Design review of an antibody Fv against a DUF3775 domain-containing protein

The surface covered by the binder is a mostly helical patch with an adjoining loop, where acidic side chains lie among alanines and aromatic rings. It belongs to a DUF3775 domain-containing protein from Hyphomicrobiales, and the sequence shown may be one domain of that protein.

Target sequence: MLTLDPGKVCRIVARARALDTGRPENFPEDRARRELLEIIRTLNEREQVELVALCWVGRRTYAPEEWEEALSEARAAHSERTAEYLAGLPLLADCLEGGLARFGQGCSGFEDGNL

Starting Fv: VH: QVQLVQSGAEVKKPGSSVKVSCKASGYGAILYSAHWVRQAPGQGLEWIGYINVPMGLIEYNQKFKDKATITADESTNTAYMELSSLRSEDTAVYYCARRLVKGAYWGQGTLVTVSS VL: DIQMTQSPSTLSASVGDRVTITCSASSSVTDLHWYQQKPGKAPKLLIYTATNLASGVPARFSGSGSGTEFTLTISSLQPDDFATYYCHQPDGVIWTFGQGTKVEVK

A model of the two together, with the target as the first chain:
Amino acid sequence: MLTLDPGKVCRIVARARALDTGRPENFPEDRARRELLEIIRTLNEREQVELVALCWVGRRTYAPEEWEEALSEARAAHSERTAEYLAGLPLLADCLEGGLARFGQGCSGFEDGNL
Amino acid sequence: QVQLVQSGAEVKKPGSSVKVSCKASGYGAILYSAHWVRQAPGQGLEWIGYINVPMGLIEYNQKFKDKATITADESTNTAYMELSSLRSEDTAVYYCARRLVKGAYWGQGTLVTVSS
Amino acid sequence: DIQMTQSPSTLSASVGDRVTITCSASSSVTDLHWYQQKPGKAPKLLIYTATNLASGVPARFSGSGSGTEFTLTISSLQPDDFATYYCHQPDGVIWTFGQGTKVEVK
């Protein structure tokens, strides 16, 4: 069902977490958002579509049983602006972790910052 | 089972406007996107436009770009389509529909009649 | 936009006839649905993704085709089958429909 590498998701969670916790003293908010955007842009279309669907499951727009419906809608709406949508989501980290949890996965086994 | 329930029939005078609603209801229902389709009397199905609520994406058939305005309210699971500057030619049944992997799911339709 | 051309526009047939309706796309599509519509009713799904029979639809209905050419077949027309039929292309965010085929009593 979910085919996206949890390690890739968790690396994105780590970067998004910094934005969600406010302004780090060492990091302007607009730079951090641009870095997150660039990381998401390294993903192929399938991976970006799956991230969107995972966020929608995590924020409970879709149930986990509706995963194929979420993918279908995210794929239909996908464009060059998908990465900007993801990077601009409030609480992206919480949405992605929530989505992983609904598939029985989590980020507790991954160290941040390595990628 | 998710259902799309549309607002009731409307009779309007030329030059006025109408706002049709489409509400997702039933177990587990959340309205995250909607398509709007019209069918004039004796005519075929004609796509009007689409909204994706989470992404804030709205697309229109160019024919209807100056006629229809599509919006949604996430808190009430309701999509709306407003038709402006109504003419007799706008008399039609208006459907909302939801894309599914296995086809599409349709509302019951809303008849809008424009007459003097 | 992908244009959908449906043929014929009107078809006169008798109960028991084999009915064939075609739908051509201006470019290749990965998804194509067929609907039946009766007066005063919303479209009813018959076939999804070109070939799959929807739940509760009689086995006399079948779909075939891929790419740009698609066919709906009714193997032995029944009185309940006099209706209008539409093909539907749902790829991306823009939907297109064939213009419809009215199947009427001969």
């Amino acid at each position: 069902m979910l085919t996206l590498d949890p390690g890739k998701v968790c690396r994105i969670v780590a970067r998004a977490r910094a934005l969600d916790t406010g302004r780090p003293e060492n990091f302007p908010e607009d730079r951090a958002r641009r870095e997150l955007l660039e990381i998401i842009r390294t993903l192929n279309e399938r991976e970006q579509v799956e991230l969107v669907a995972l966020c929608w499951v995590g924020r409970r727009t879709y149930a986990p049983e509706e995963w194929e419906e979420a993918l279908s809608e995210a794929r239909a709406a996908h464009s060059e602006r998908t990465a900007e949508y993801l990077a601009g989501l409030p609480l992206l980290a919480d949405c992605l972790e929530g989505g992983l949890a609904r598939f029985g996965q989590g980020c507790s086994g991954f160290e941040d910052g390595n990628l | 089972q998710v259902q799309l329930v549309q607002s009731g029939a409307e009779v309007k005078k030329p030059g006025s406007s109408v706002k049709v609603s489409c509400k997702a209801s039933g177990y587990g229902a959340i309205l995250y996107s909607a398509h709007w389709v019209r069918q004039a009397p004796g005519q075929g199905l004609e796509w009007i436009g689409y909204i994706n609520v989470p992404m804030g994406l709205i697309e229109y058939n160019q024919k209807f770009k100056d006629k229809a305005t599509i919006t949604a309210d996430e808190s009430t699971n309701t999509a709306y389509m407003e038709l402006s500057s109504l003419r007799s030619e706008d008399t039609a049944v208006y459907y909302c529909a939801r894309r599914l992997v296995k086809g599409a799911y349709w509302g019951q339709g809303t008849l809008v009649t424009v007459s003097s | 936009d992908i244009q959908m051309t449906q043929s014929p526009s009107t078809l006169s047939a008798s109960v028991g006839d084999r009915v064939t309706i075609t739908c051509s796309a201006s470019s290749s599509v990965t998804d194509l649905h067929w609907y039946q519509q009766k007066p005063g009713k919303a479209p009813k799904l018959l076939i999804y993704t070109a070939t799959n029979l929807a739940s509760g639809v009689p086995a006399r209905f079948s779909g075939s085709g891929s790419g740009t050419e698609f066919t709906l077949t009714i193997s032995s027309l029944q009185p309940d089958d006099f209706a209008t039929y539409y093909c539907h292309q749902p790829d991306g965010v823009i939907w297109t429909f064939g213009q419809g085929t009215k199947v009427e009593v001969k």

Numbering runs sequentially along each chain and follows no antibody scheme. However plausible, the structures and binding effects described here are computed, not measured. Each candidate is built on and compared with the parent sequence, meaning the best design up to that point.

Candidate 1. Heavy-chain I30T is annotated as affinity-enhancing in the prediction. In CDR-H1, Ile30 rests against Thr61 in the target's loop, whereas the smaller threonine only grazes it. Nearby, heavy-chain Ser33 now lies against target Glu73 as well as hydrogen-bonding to it. A smaller, more polar side chain may suit this polar loop and let CDR-H1 settle more closely. Thr30 enters the parent sequence.

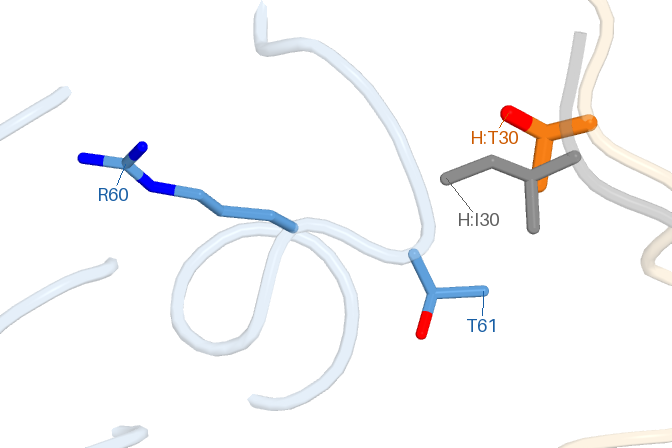
Heavy-chain I30T beside target Arg60 and Thr61, with the old side chain in gray, the new one in orange and the target's residues in blue. The close-ups each come from a single predicted structure, whose polar contacts are dashed; only those that persist from model to model count as bonds in the text.

Candidate 2. Given heavy-chain Y50L, the model would expect greatly diminished binding. Tyr50, in CDR-H2, donates a hydrogen bond to target Glu73. Leucine is shorter and has no polar group to offer a carboxylate, so it is probably a poor neighbor for this acid. The complex cannot be placed reliably with leucine, which leaves that explanation unconfirmed. Tyr50 stays.

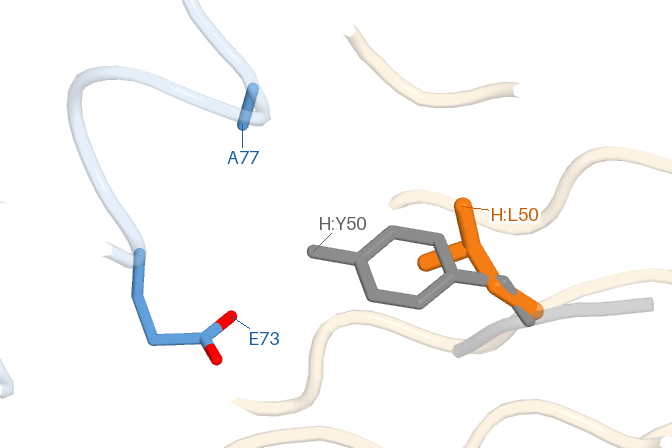
Heavy-chain Y50L with target Glu73 and Ala77.

Candidate 3. The entry for heavy-chain L57A is a large predicted regression from the parent sequence. Leu57, also in CDR-H2, makes a nonpolar contact with target Ala77, and the alanine variant yields no dependable arrangement of the complex. Cutting the side chain to a methyl group may remove bulk that fills the interface or supports the loop, but the model cannot show which. The substitution is dropped.

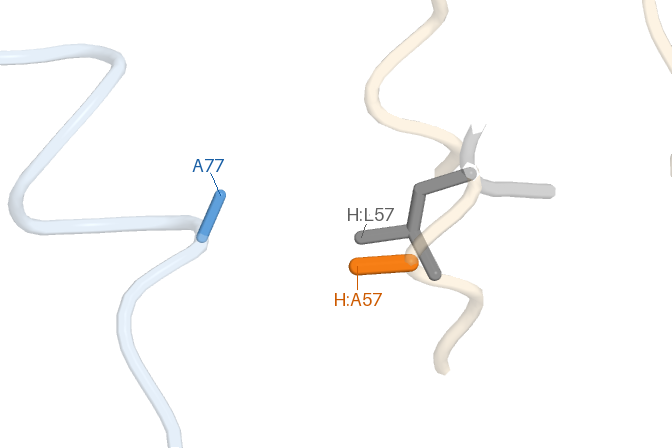
Heavy-chain L57A with target Ala77.

Candidate 4. On a quick pass, heavy-chain S33G seems to hurt predicted binding. Ser33 in CDR-H1 both touches target Glu73 and hydrogen-bonds to it, while glycine keeps no lasting contact with the target. A salt bridge from heavy-chain framework Glu74 to target Arg59, also seen in the starting design, returns without making up the difference. The likely cost is the lost hydroxyl, perhaps together with a looser backbone. Ser33 is retained.

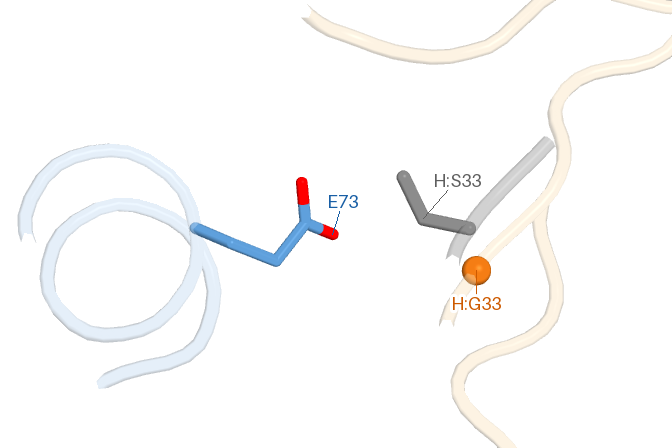
Heavy-chain S33G with target Glu73.

Candidate 5. Against the parent sequence, the heavy-chain R99K variant loses heavily on predicted affinity. Arg99 in CDR-H3 hydrogen-bonds to target Ser72 and lies against Ala76, whereas lysine only brushes those residues, Glu69 and Glu73. Heavy-chain Asn52 gains a hydrogen bond to target Glu73 and heavy-chain Arg98 a salt bridge to target Glu66, but these do not compensate. Since the charge is unchanged, the site appears to need arginine's reach and its flat guanidinium group, which can donate hydrogen bonds in several directions. Arg99 remains.

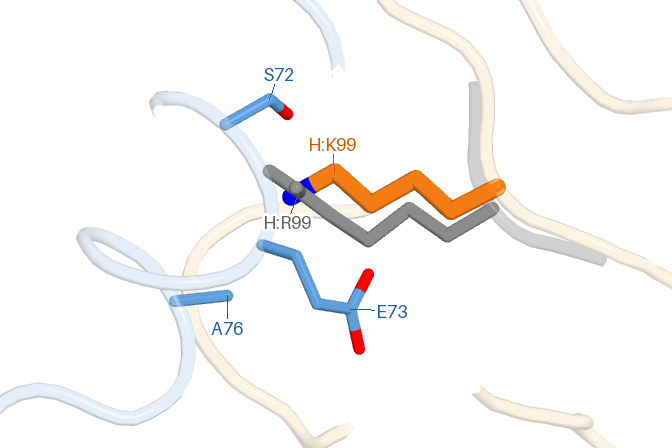
Heavy-chain R99K with target Ser72, Glu73 and Ala76.

Candidate 6. The heavy-chain T30S/Y32R/Y50N variant behaves as an improved binder in the model. Ser30 grazes target Thr61 much as threonine does. Tyr32, in CDR-H1, leans on target Thr61 and Tyr62; arginine keeps the Tyr62 contact, hydrogen-bonds to the Thr61 backbone and forms a salt bridge with Glu66. Asn50 gives up the hydrogen bond to target Glu73, and heavy-chain Ser33 loses its close packing with that glutamate. The new polar contacts of Arg32 are an attractive explanation, but this candidate alone cannot divide the credit. All three substitutions pass into the parent sequence.

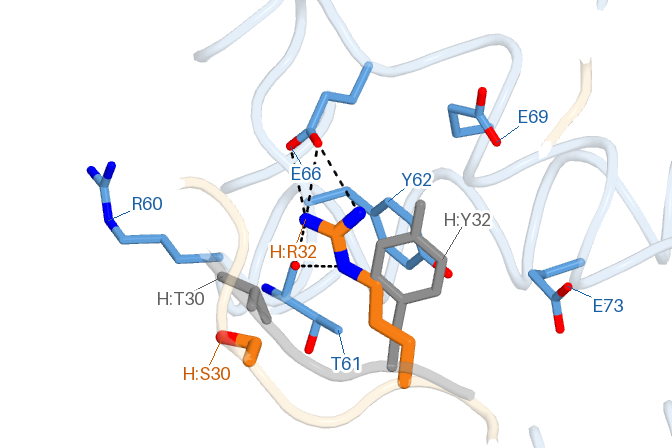
Heavy-chain Y32R and T30S with target Arg60, Thr61, Tyr62, Glu66, Glu69 and Glu73.

Candidate 7. Heavy-chain Y27E/M55Y together with light-chain V93I is annotated as affinity-reducing in the prediction. Heavy-chain position 27 has no persistent target contact with either side chain. In CDR-H2, Met55 sits against target Trp56 and Tyr85, and tyrosine keeps these while adding contact with Ala77 and a hydrogen bond to Thr82. In CDR-L3, Val93 skims target Ala76 and Ala77, whereas isoleucine presses on Ala77. These fuller contacts do not explain the loss. Added negative charge facing an acidic target, or strain from the larger side chains, could contribute, but no substitution is isolated and none is kept.

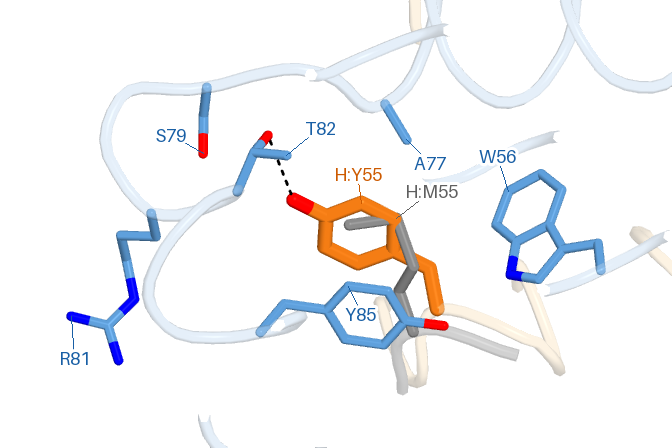
Heavy-chain M55Y with target Trp56, Ala77, Ser79, Arg81, Thr82 and Tyr85.

Candidate 8. With heavy-chain V101Y, the model expects sharply diminished binding. Val101 in CDR-H3 nestles against target Glu68 and Glu69 and makes a backbone hydrogen bond to Glu69. Tyrosine still touches both glutamates, but the hydrogen bond disappears. The large ring probably shifts the loop's main chain out of position, which shows how a side-chain change can cost a backbone interaction. Val101 stays.

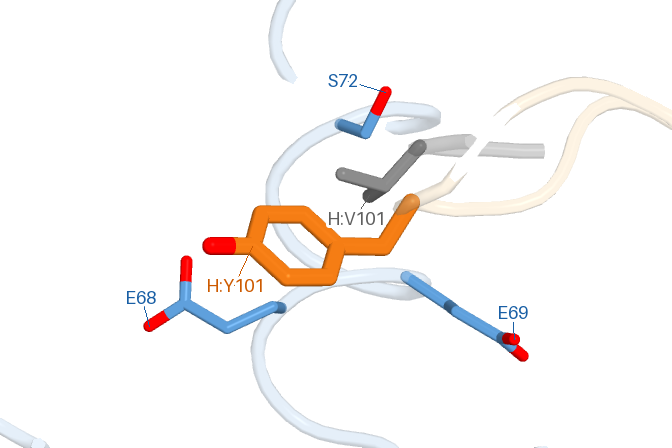
Heavy-chain V101Y with target Glu68, Glu69 and Ser72.

Candidate 9. Heavy-chain A29F/S30I combined with light-chain T30S is entered as a steep predicted regression from the parent sequence. Neither heavy-chain position 29 in CDR-H1 nor light-chain position 30 in CDR-L1 holds a contact with the target, before or after. Heavy-chain Ile30 grazes target Arg60 as well as the Thr61 that serine touches. Such small differences do not account for the result. Extra hydrophobic bulk may distort CDR-H1, in keeping with candidate 1, although the three substitutions cannot be separated. The parent sequence is unchanged.

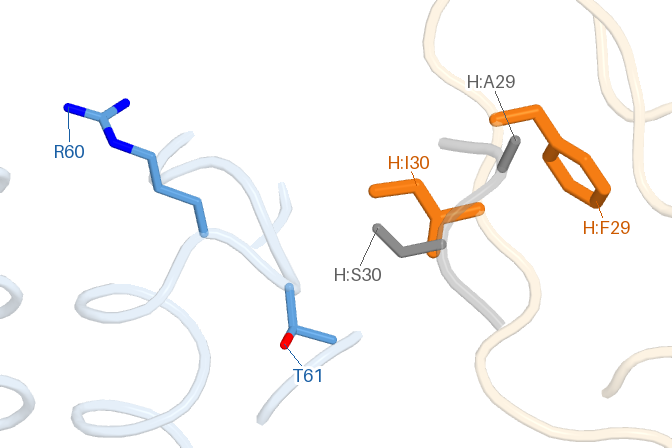
Heavy-chain S30I and A29F with target Arg60 and Thr61.

Candidate 10. At first look, heavy-chain N50Y seems to help modelled binding. Asn50 has no stable hold on the target, and restoring tyrosine restores the hydrogen bond to Glu73. Heavy-chain Leu57 and light-chain Val93 also close onto target Ala77. The ring seems to carry its hydroxyl across a gap that asparagine cannot span, and may organize its neighbors too. This suggests that candidate 6 advances in spite of Y50N. Tyr50 rejoins the parent sequence.

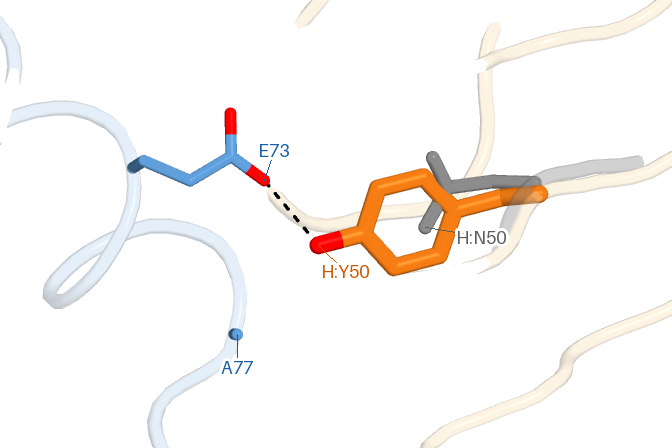
Heavy-chain N50Y with target Glu73 and Ala77.

Candidate 11. Compared with the parent sequence, the heavy-chain R32E variant loses by a wide margin on computed affinity. Glutamate still touches target Thr61 and Tyr62, but the hydrogen bond to the Thr61 backbone and the salt bridge with Glu66 are gone. A carboxylate cannot donate to a backbone carbonyl and would be expected to repel Glu66, so the charge reversal probably costs on both fronts. Arg32 is retained.

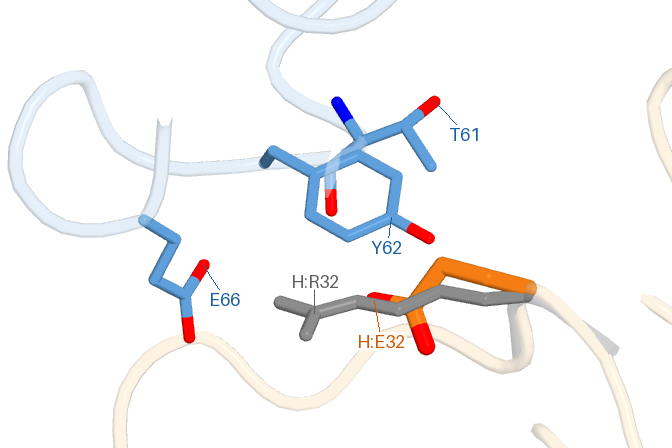
Heavy-chain R32E with target Thr61, Tyr62 and Glu66.

Candidate 12. The heavy-chain N52R variant is modelled as a severely compromised binder. Asn52 in CDR-H2 lies lightly against target Trp56, Glu73 and Ala77, and with arginine the binding geometry becomes too uncertain to read. Although Glu73 offers an opposite charge, there may be no room for a long side chain among these residues. Asn52 stays.

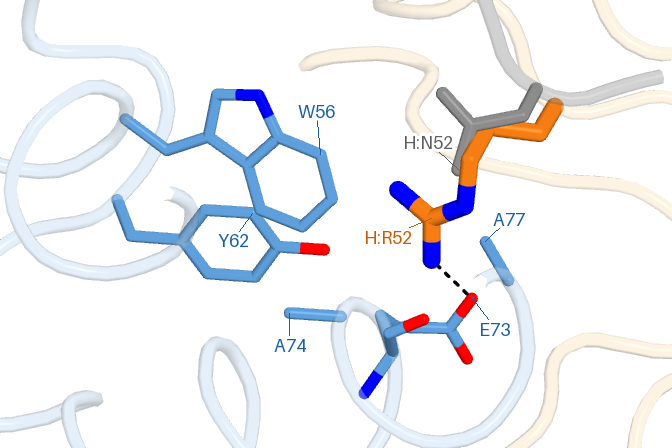
Heavy-chain N52R with target Trp56, Tyr62, Glu73, Ala74 and Ala77.

Candidate 13. The predicted annotation for heavy-chain Y50P is strongly affinity-reducing. Proline loses the tyrosine's hydrogen bond to target Glu73 and makes no consistent contact of its own, while light-chain Val93 lifts away from target Ala77. Heavy-chain Arg99 picks up a salt bridge with Glu73, which does not rescue the design. Like leucine and asparagine, proline lacks a far-reaching hydroxyl, and it may also distort the strand leading into CDR-H2. Tyr50 remains.

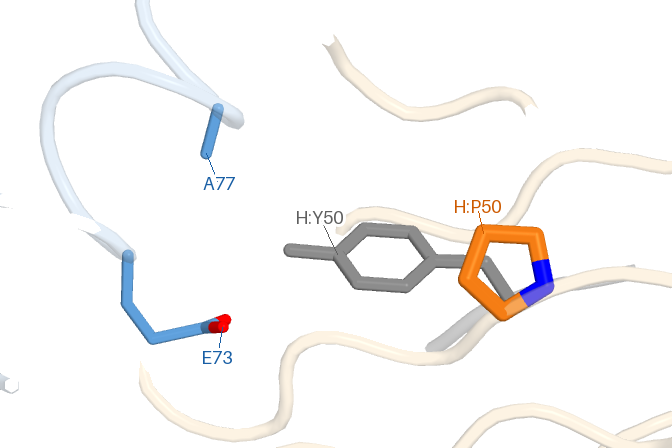
Heavy-chain Y50P with target Glu73 and Ala77.

Candidate 14. Given heavy-chain L57Y, the model would expect essentially unaltered binding. Leucine's contact with target Ala77 is lost, and tyrosine finds no regular partner on the target. That particular contact therefore seems dispensable. Read alongside candidate 3, the result suggests that the position needs a sizeable side chain, perhaps to support the binder's own structure. The parent sequence keeps Leu57.

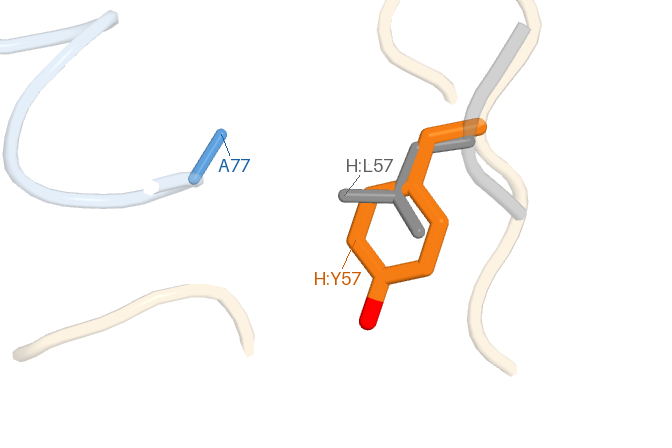
Heavy-chain L57Y with target Ala77.

Candidate 15. The entry for heavy-chain R32Y is a major predicted regression from the parent sequence. Tyrosine touches target Thr61 but lacks arginine's hydrogen bond to that residue's backbone, its contact with Tyr62 and its salt bridge to Glu66. This reversion isolates position 32 and supports Y32R as a major contributor in candidate 6. Because a neutral ring also fares badly, the loss in candidate 11 is unlikely to be repulsion alone. Arg32 stays.

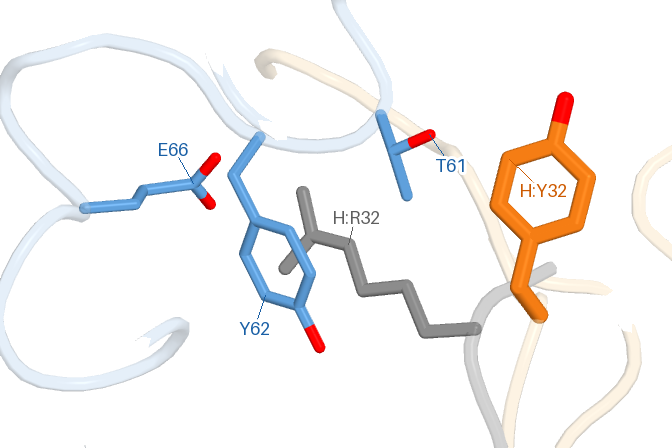
Heavy-chain R32Y with target Thr61, Tyr62 and Glu66.

The best design overall is candidate 10, which differs from the start by heavy-chain I30S/Y32R. It is predicted to bind far better than the starting Fv, and its interface is modelled with confidence.

Final Fv: VH: QVQLVQSGAEVKKPGSSVKVSCKASGYGASLRSAHWVRQAPGQGLEWIGYINVPMGLIEYNQKFKDKATITADESTNTAYMELSSLRSEDTAVYYCARRLVKGAYWGQGTLVTVSS VL: DIQMTQSPSTLSASVGDRVTITCSASSSVTDLHWYQQKPGKAPKLLIYTATNLASGVPARFSGSGSGTEFTLTISSLQPDDFATYYCHQPDGVIWTFGQGTKVEVK

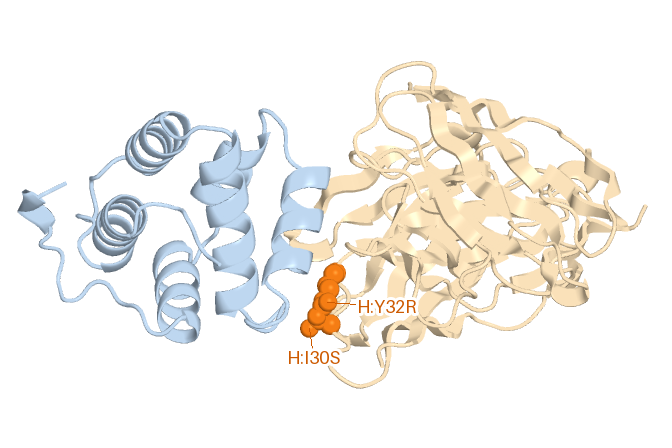
The whole final complex, with the target in pale blue, the binder in pale orange and the side chains that differ from the start as orange spheres.

The predictions favor a binder that meets this acidic surface with well-placed hydrogen-bond donors, supplied by the heavy chain. Position 32 favors arginine, which engages target Thr61, Tyr62 and Glu66. Ser33 and Tyr50 offer hydroxyls to target Glu73. Position 99 favors arginine over lysine at target Ser72 and Ala76, and a compact Val101 preserves the backbone hydrogen bond to target Glu69, beside heavy-chain Leu100.

Nonpolar contacts complete the interface. Heavy-chain Pro54 and Met55 cover target Trp56, with Met55 also reaching Tyr85 and Ala77, and light-chain Val93 adjoins Ala77, though none of these positions is tested alone. Heavy-chain position 57 accepts leucine or tyrosine, and position 30 appears to prefer a small polar residue.

In the heavy chain, the predictions argue against glutamate or tyrosine at 32, glycine at 33, replacing Tyr50, arginine at 52, alanine at 57 and a large ring at 101. They favor positive charge where its shape fits the site, and give no reason to add charge or contacts for their own sake.